The starting design was a 115-residue nanobody (VHH) modelled against a DUF1476 domain-containing protein from Hyphomicrobiales.

Target sequence: MSALKKRARALEDEFAYQQEFMFKAQARRNALLGLWAANTMHRPDGDAYARELAMADVGAPDGAFNRVRADLRSAGVDCPDEELRDRMVVMLKDVARDMRGY

Starting design: QVQLVESGGALVQPGGSLRLSCAASGFSLRLGNLRWYRQAPGKEREWVAGMVPFAPSNSYEDSVKGRFTISRDDARNTVYLQMNSLKPEDTAVYYCNVFRYEDYWGQGTQVTVSS

Co-folded model of the target and the binder:
Amino acid sequence: MSALKKRARALEDEFAYQQEFMFKAQARRNALLGLWAANTMHRPDGDAYARELAMADVGAPDGAFNRVRADLRSAGVDCPDEELRDRMVVMLKDVARDMRGY
Amino acid sequence: QVQLVESGGALVQPGGSLRLSCAASGFSLRLGNLRWYRQAPGKEREWVAGMVPFAPSNSYEDSVKGRFTISRDDARNTVYLQMNSLKPEDTAVYYCNVFRYEDYWGQGTQVTVSS
């Protein structure tokens, strides 16, 4: 394998690793969002809710955001879209740090 | 390896106080959903207190509100349950539970409230 082909495969492997990392981070972020939301709504099924939200973005961009927004609204919890987005950003940053090491 | 180890259970008189500890090793509690459960003889295990990541306040079962406080010390990787104004009905084995992407349980610590 030529030096050029070895470098190209290394770049492809790096890209795949970064995509897998980001997919896991987003799923874990959504699970944390679910725990927070279930707690805020006083739902007894918090772990189940978190597991459902972990994969809510598959095939539906903003799936977790939209579901949590709707459920909070139905439960009478006031959480503006901006605040919900800010919470998700903070959670994603913390998850990414946790995945890289404490 | 991942472990949760509870400690602090004891025999105490009614009206007394105890502080339970749950030390985690092999993973960080920082992003964990932290909980205490208890199981009295002949009863089902029941939830007592919870601390959810990023939540503004902790949650408690009605019969312990104002008497029990869940807290954590991230530097020591430990979750606590401060129990004040203890009553005979608080007698139980207390279990630490952490959900952090998956569930972890301790083996429990016995609290007995008796005169």

All structures and binding effects described here were computed, not measured. Numbering is sequential along each chain rather than by an antibody scheme, and substitutions always refer to the binder.

The nanobody sat against a largely helical surface. In CDR1, L31 lay against target L32, D94, V95 and D98, and N33 against target L35, while R30 and R35 formed salt bridges with target D94 and D47, respectively. In CDR2, V52, P53 and F54 covered target L32, L35, N39 and M91. In CDR3, F99 rested on target L35 and D47, R100 paired with target D98, and Y101 touched target R28 and hydrogen-bonded to target D98. Binder R30 and D103 lay near like charges, target R97 and D47, respectively.

## Design 1: S28A+D103Y

Relative to the starting design, S28A+D103Y strengthened the predicted association with the target. Binder S28 had made no lasting contact, whereas A28 formed a backbone hydrogen bond to target D98. Y103 lay against target D47 and hydrogen-bonded to it, replacing an acid that had faced another acid. Binder R30 also no longer lay near target R97. Either substitution could have contributed, and both entered the running best.

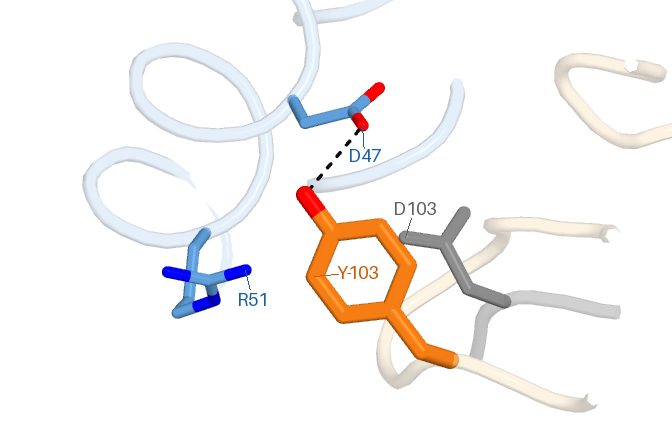
D103Y near target D47 and R51, with the old side chain in gray, the new one in orange and target residues in blue. The close-ups each come from a single predicted structure, whose polar contacts are dashed; the description keeps to bonds found in a majority of the models.

## Design 2: R35S+F99Y

R35S+F99Y was evaluated for its predicted effect on binding, and the call was strongly unfavorable. No reliable binding mode emerged. Serine could not replace the salt bridge from binder R35 to target D47, and tyrosine added a hydroxyl to the ring that had lain against target L35, D47 and R51. Their effects could not be separated.

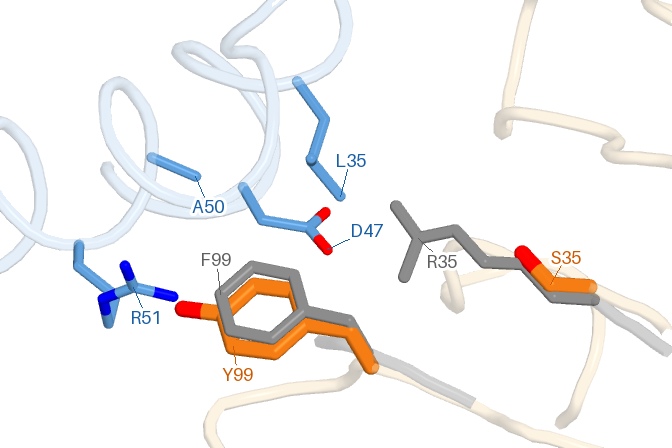
R35S+F99Y with target L35, D47, A50 and R51.

## Design 3: N33P

With N33P, the modelled hold on the target loosened greatly, and the binder could not be placed with confidence. In the running best, N33 touched target L35 and hydrogen-bonded to target D47. Proline cannot donate that bond and may also have distorted CDR1.

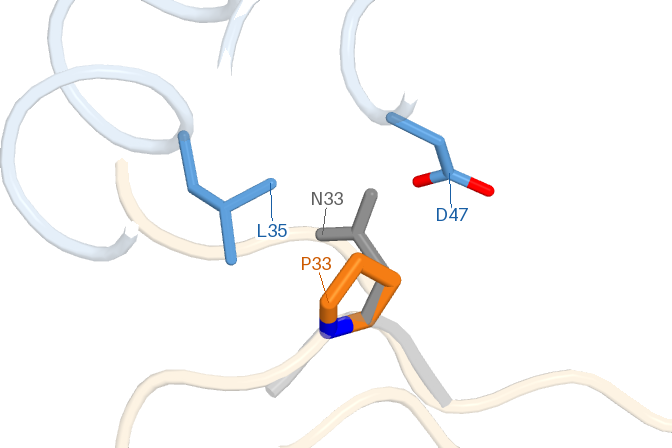
N33P laid onto the earlier design's pose, with target L35 and D47.

## Design 4: R35G

Relative to the running best, R35G greatly weakened the predicted association. The position of the binder became uncertain. Glycine removed the side chain that paired with target D47, suggesting that a positive charge here helped anchor the interface.

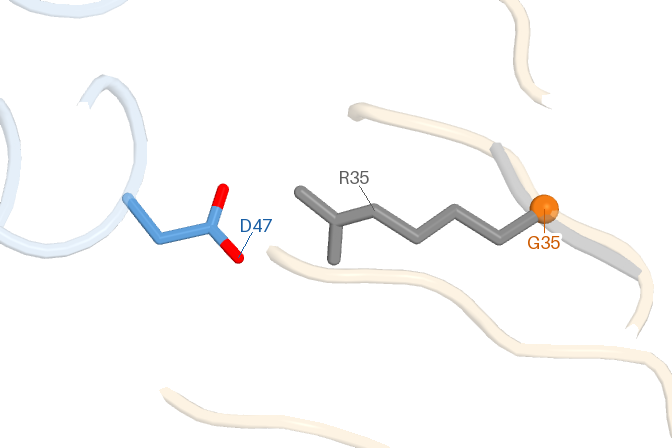
R35G laid onto the earlier design's pose, with target D47.

## Design 5: R30E+P53L

The computed call for R30E+P53L was strongly unfavorable. No dependable arrangement of the complex was found. Glutamate put a negative charge where binder R30 had paired with target D94, while leucine replaced the compact CDR2 proline resting on target L35. Charge repulsion, altered loop shape or both could have been responsible.

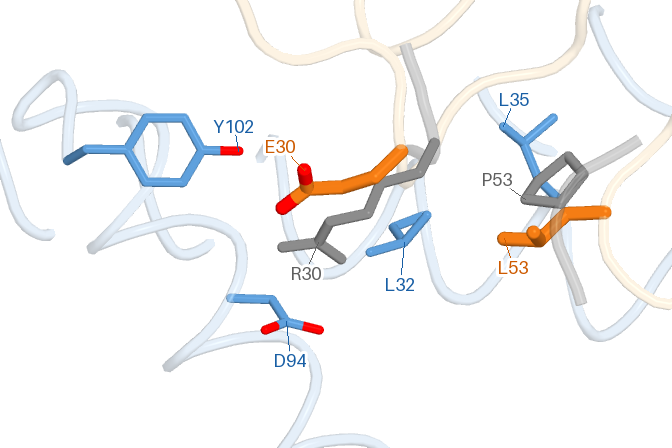
R30E+P53L laid onto the earlier design's pose, with target L32, L35, D94 and Y102.

## Design 6: F99R+Y101E

With F99R+Y101E, the predicted hold loosened sharply, leaving no well-defined complex. Binder F99 had covered target L35, D47 and R51, and binder Y101 had lain against and hydrogen-bonded to target R28. The new charges could in principle have complemented target D47 and R28, but apparently did not make up for the lost aromatic surfaces.

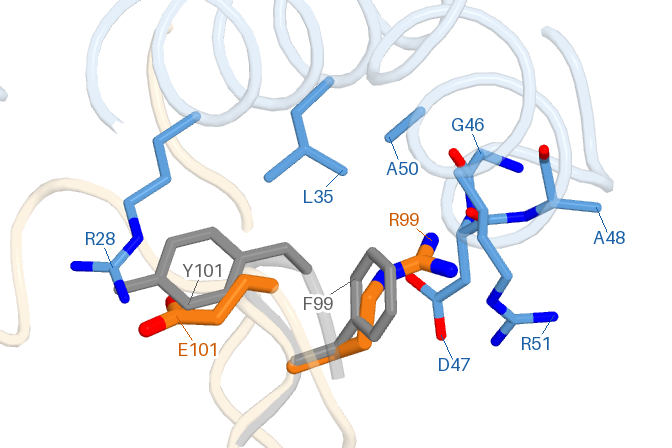
F99R+Y101E laid onto the earlier design's pose, with target residues including R28, L35, D47 and R51.

## Design 7: L31Y+F54G

Relative to the running best, L31Y+F54G markedly weakened the modelled association. The binder had no trustworthy placement. Tyrosine added bulk where L31 had fitted against target L32 and D98, and glycine removed the ring that covered target L32, W36 and M91. Either crowding or the loss of hydrophobic contact could account for the result.

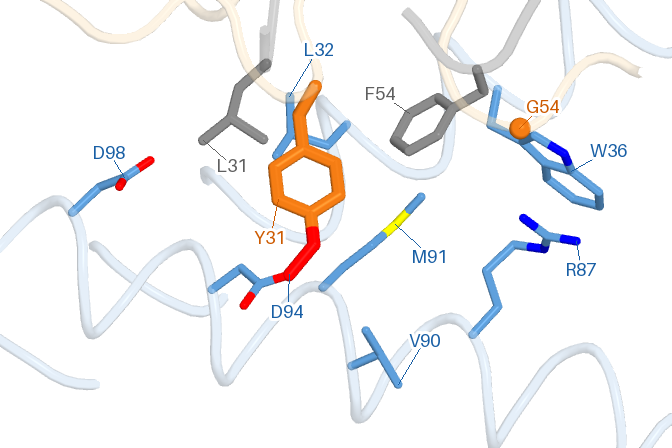
L31Y+F54G with target residues including L32, W36, M91 and D98.

## Design 8: P53M

P53M was evaluated for its computed effect on binding, and the call was strongly unfavorable. The binding mode was left unresolved. Methionine could have offered target L35 a hydrophobic partner, as proline had, so the compact shape or backbone restraint of proline probably mattered more than hydrophobicity alone.

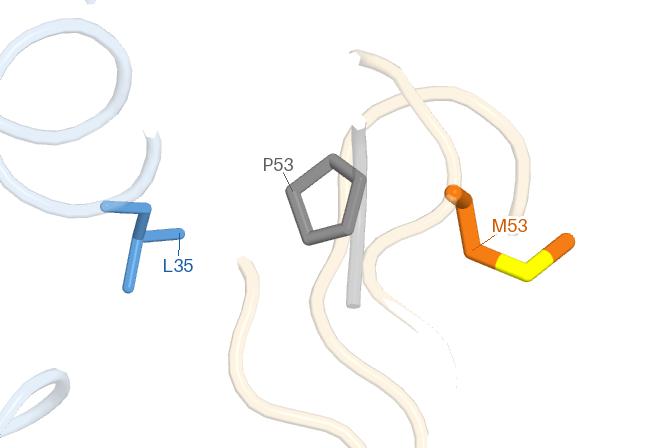
P53M beside target L35.

## Design 9: R30F+A55S

With R30F+A55S, the expected hold loosened greatly, and no reliable placement was obtained. Phenylalanine could not preserve the salt bridge from binder R30 to target D94, whereas binder A55 had only grazed target N39. The lost charge was the likelier cause, although it was not tested alone.

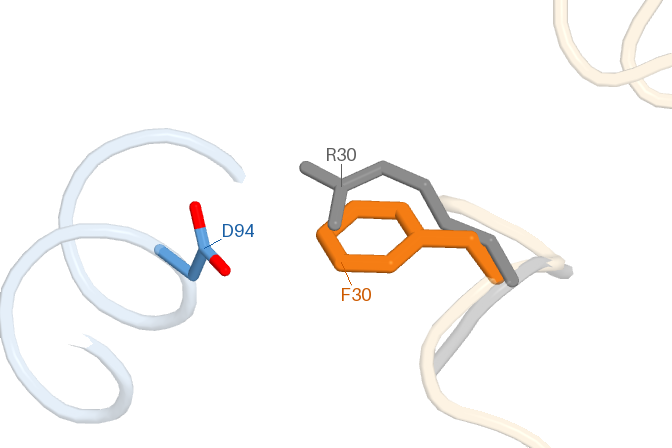
R30F laid onto the earlier design's pose, with target D94.

## Design 10: R35K

Relative to the running best, R35K strengthened the predicted association. Lysine retained the salt bridge with target D47, while binder L31 lost contact with target L32. These contacts did not explain the gain, though the smaller cation may have fitted more easily. K35 was carried forward.

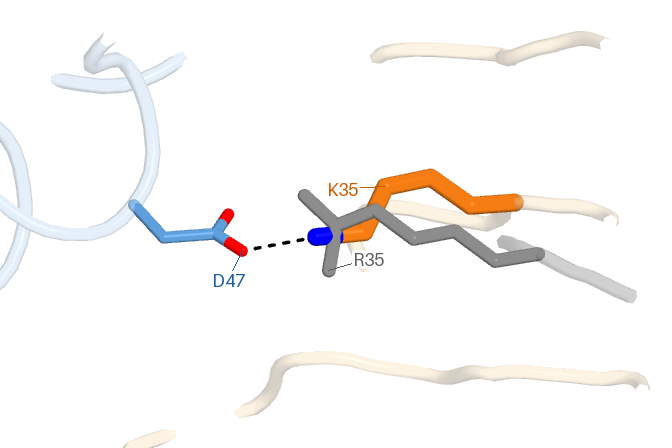
R35K beside target D47.

## Design 11: F99S

The predicted call for F99S was strongly unfavorable. The complex could no longer be modelled with confidence. Binder F99 had spanned target L35, D47, A50 and R51, a surface far too broad for serine to cover. As a single substitution, this pointed directly to the importance of the ring.

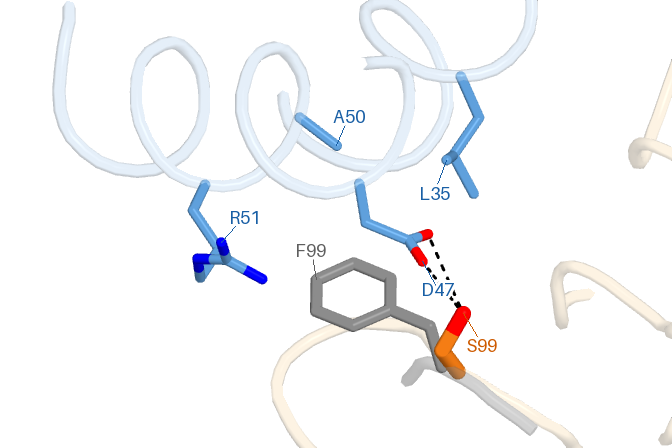
F99S with target L35, D47, A50 and R51.

## Design 12: F54Y+Y103D

With F54Y+Y103D, the modelled hold tightened greatly. Y54 kept the ring contacts with target L32, W36 and M91 and added a hydrogen bond to target D94, suiting a hydrophobic patch with an acidic edge. The restored D103 gave up the tyrosine's contacts with target D47 and again lay near that like charge, but formed a salt bridge with target R51. Binder L31 regained target L32, and binder R30 lost its pairing with target D94. Neither substitution was isolated, and both joined A28 and K35 in the running best.

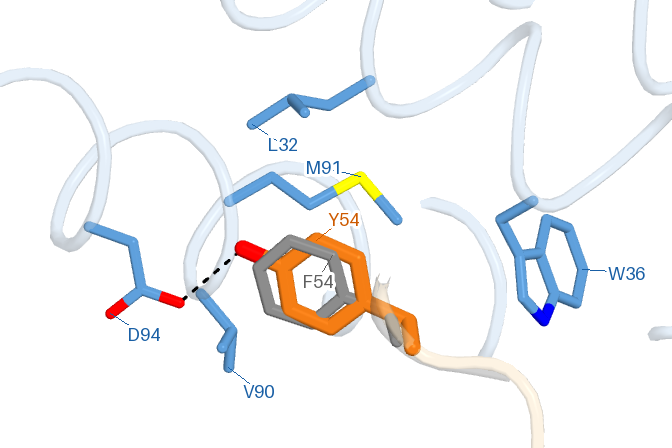
F54Y with target L32, W36, V90, M91 and D94.

## Design 13: Y54F+R100L

Relative to the running best, Y54F+R100L did not appreciably alter the predicted association. The binder shifted, and F54, lacking the hydrogen bond to target D94, reached target L35 and bonded to target N39 through its backbone. L100 lost the arginine's salt bridge with target D98 but rested against target R28 without the former charge repulsion.

Binder A28 and R30 regained their bonds to target D98 and D94, respectively. Against this, binder K35 approached target R51, and binder L31, V52 and F99 each lost some contact. Gains and losses appeared to cancel, and the running best was retained.

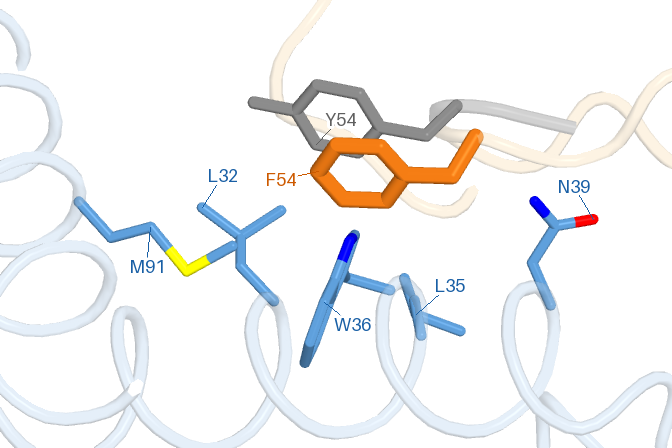
Y54F with the old binder laid onto the new pose, showing target L32, L35, W36, N39 and M91.

## Design 14: P53G

P53G was evaluated for its predicted effect on binding, and the call was strongly unfavorable. Proline had lain against target L32 and L35, whereas glycine made no persistent contact and probably left CDR2 more flexible. New contacts from binder A28 to target Y102, and from binder A55 and S57 to target N39, did not compensate.

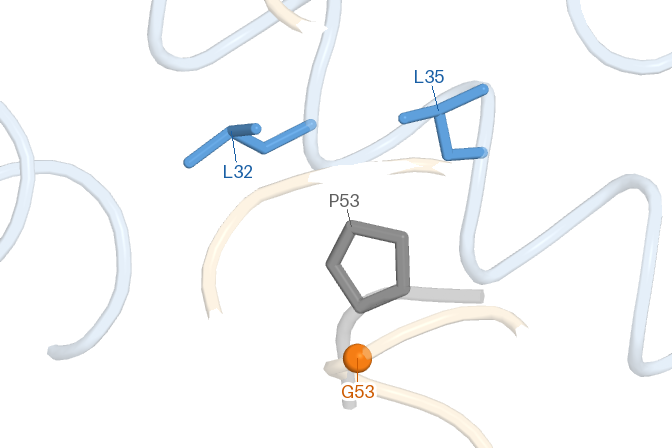
P53G with target L32 and L35.

## Design 15: N33R+P56Q

With N33R+P56Q, the computed hold loosened. R33 still touched target L35 and replaced the hydrogen bond to target D47 with a salt bridge, but binder K35 lost its own, suggesting that the cations competed for one carboxylate. Q56 also lost the proline's glancing contact with target N39 and may have contributed.

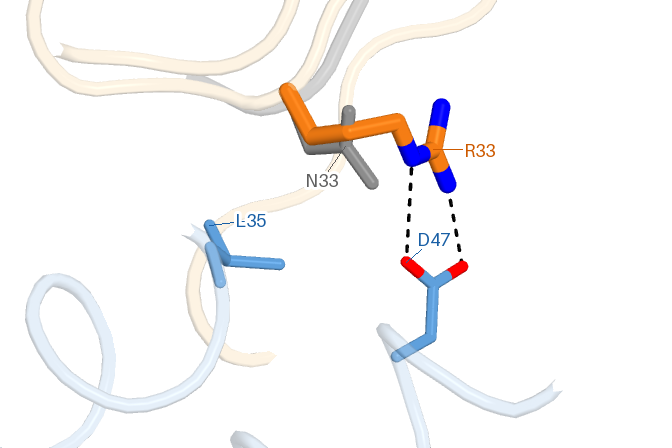
N33R with target L35 and D47.

## Design 16: P53I+F99W

Relative to the running best, P53I+F99W greatly weakened the predicted association. I53 only brushed target L32, L35 and W36, where proline had sat firmly against the leucines. W99 kept the phenylalanine's contacts and extended to target A31. Given the earlier results at binder position 53, losing proline was a plausible cause, but tryptophan could not be judged separately.

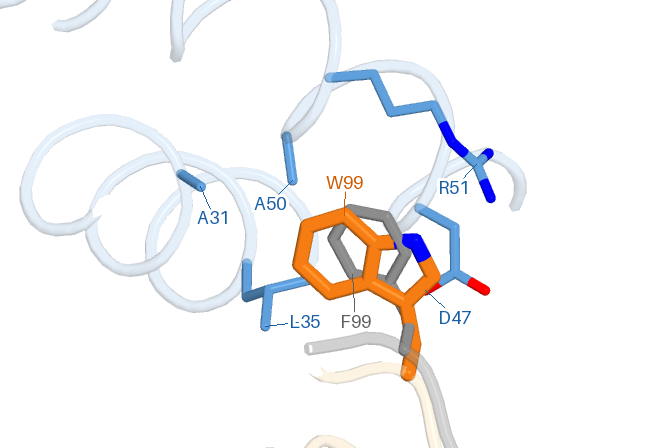
F99W with target A31, L35, D47, A50 and R51.

## Final design and interface preferences

The best design overall was design 12, which differed from the start by S28A+R35K+F54Y. Its modelled interface was well defined, and its predicted binding was much better than that of the starting design.

Final sequence: QVQLVESGGALVQPGGSLRLSCAASGFALRLGNLKWYRQAPGKEREWVAGMVPYAPSNSYEDSVKGRFTISRDDARNTVYLQMNSLKPEDTAVYYCNVFRYEDYWGQGTQVTVSS

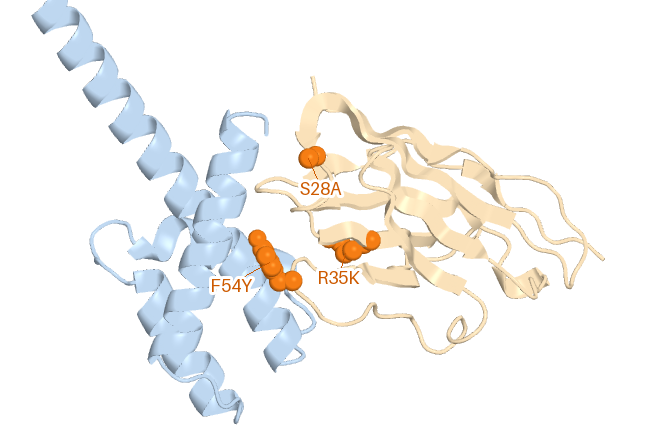
The final complex, with the target in pale blue, the binder in pale orange and side chains that differ from the start as orange spheres.

The predictions favored close coverage of the hydrophobic surface formed by target L32, L35, W36 and M91. On the binder, this meant proline at 53, an aromatic ring at 54 and phenylalanine at 99, supported by L31 and V52, with Y101 against target R28 and A31. Tyrosine at 54 could also reach target D94, although phenylalanine served in an equally ranked design.

Around that surface, the predictions favored complementary polar groups. Target D47 was best met by lysine at binder position 35, with N33 as a neutral hydrogen-bond partner. In the final design, binder R30 and R100 both paired with target D98, and binder D103 with target R51, though R100 and D103 were each absent from another well-ranked design.

The clearest changes to avoid, according to the predictions, were replacing binder P53 or N33 with the residues tested singly, shrinking F99 and removing the charge at 35. Paired substitutions also cautioned against replacing binder R30, removing the rings at 54 or 101, and placing a second cation beside target D47.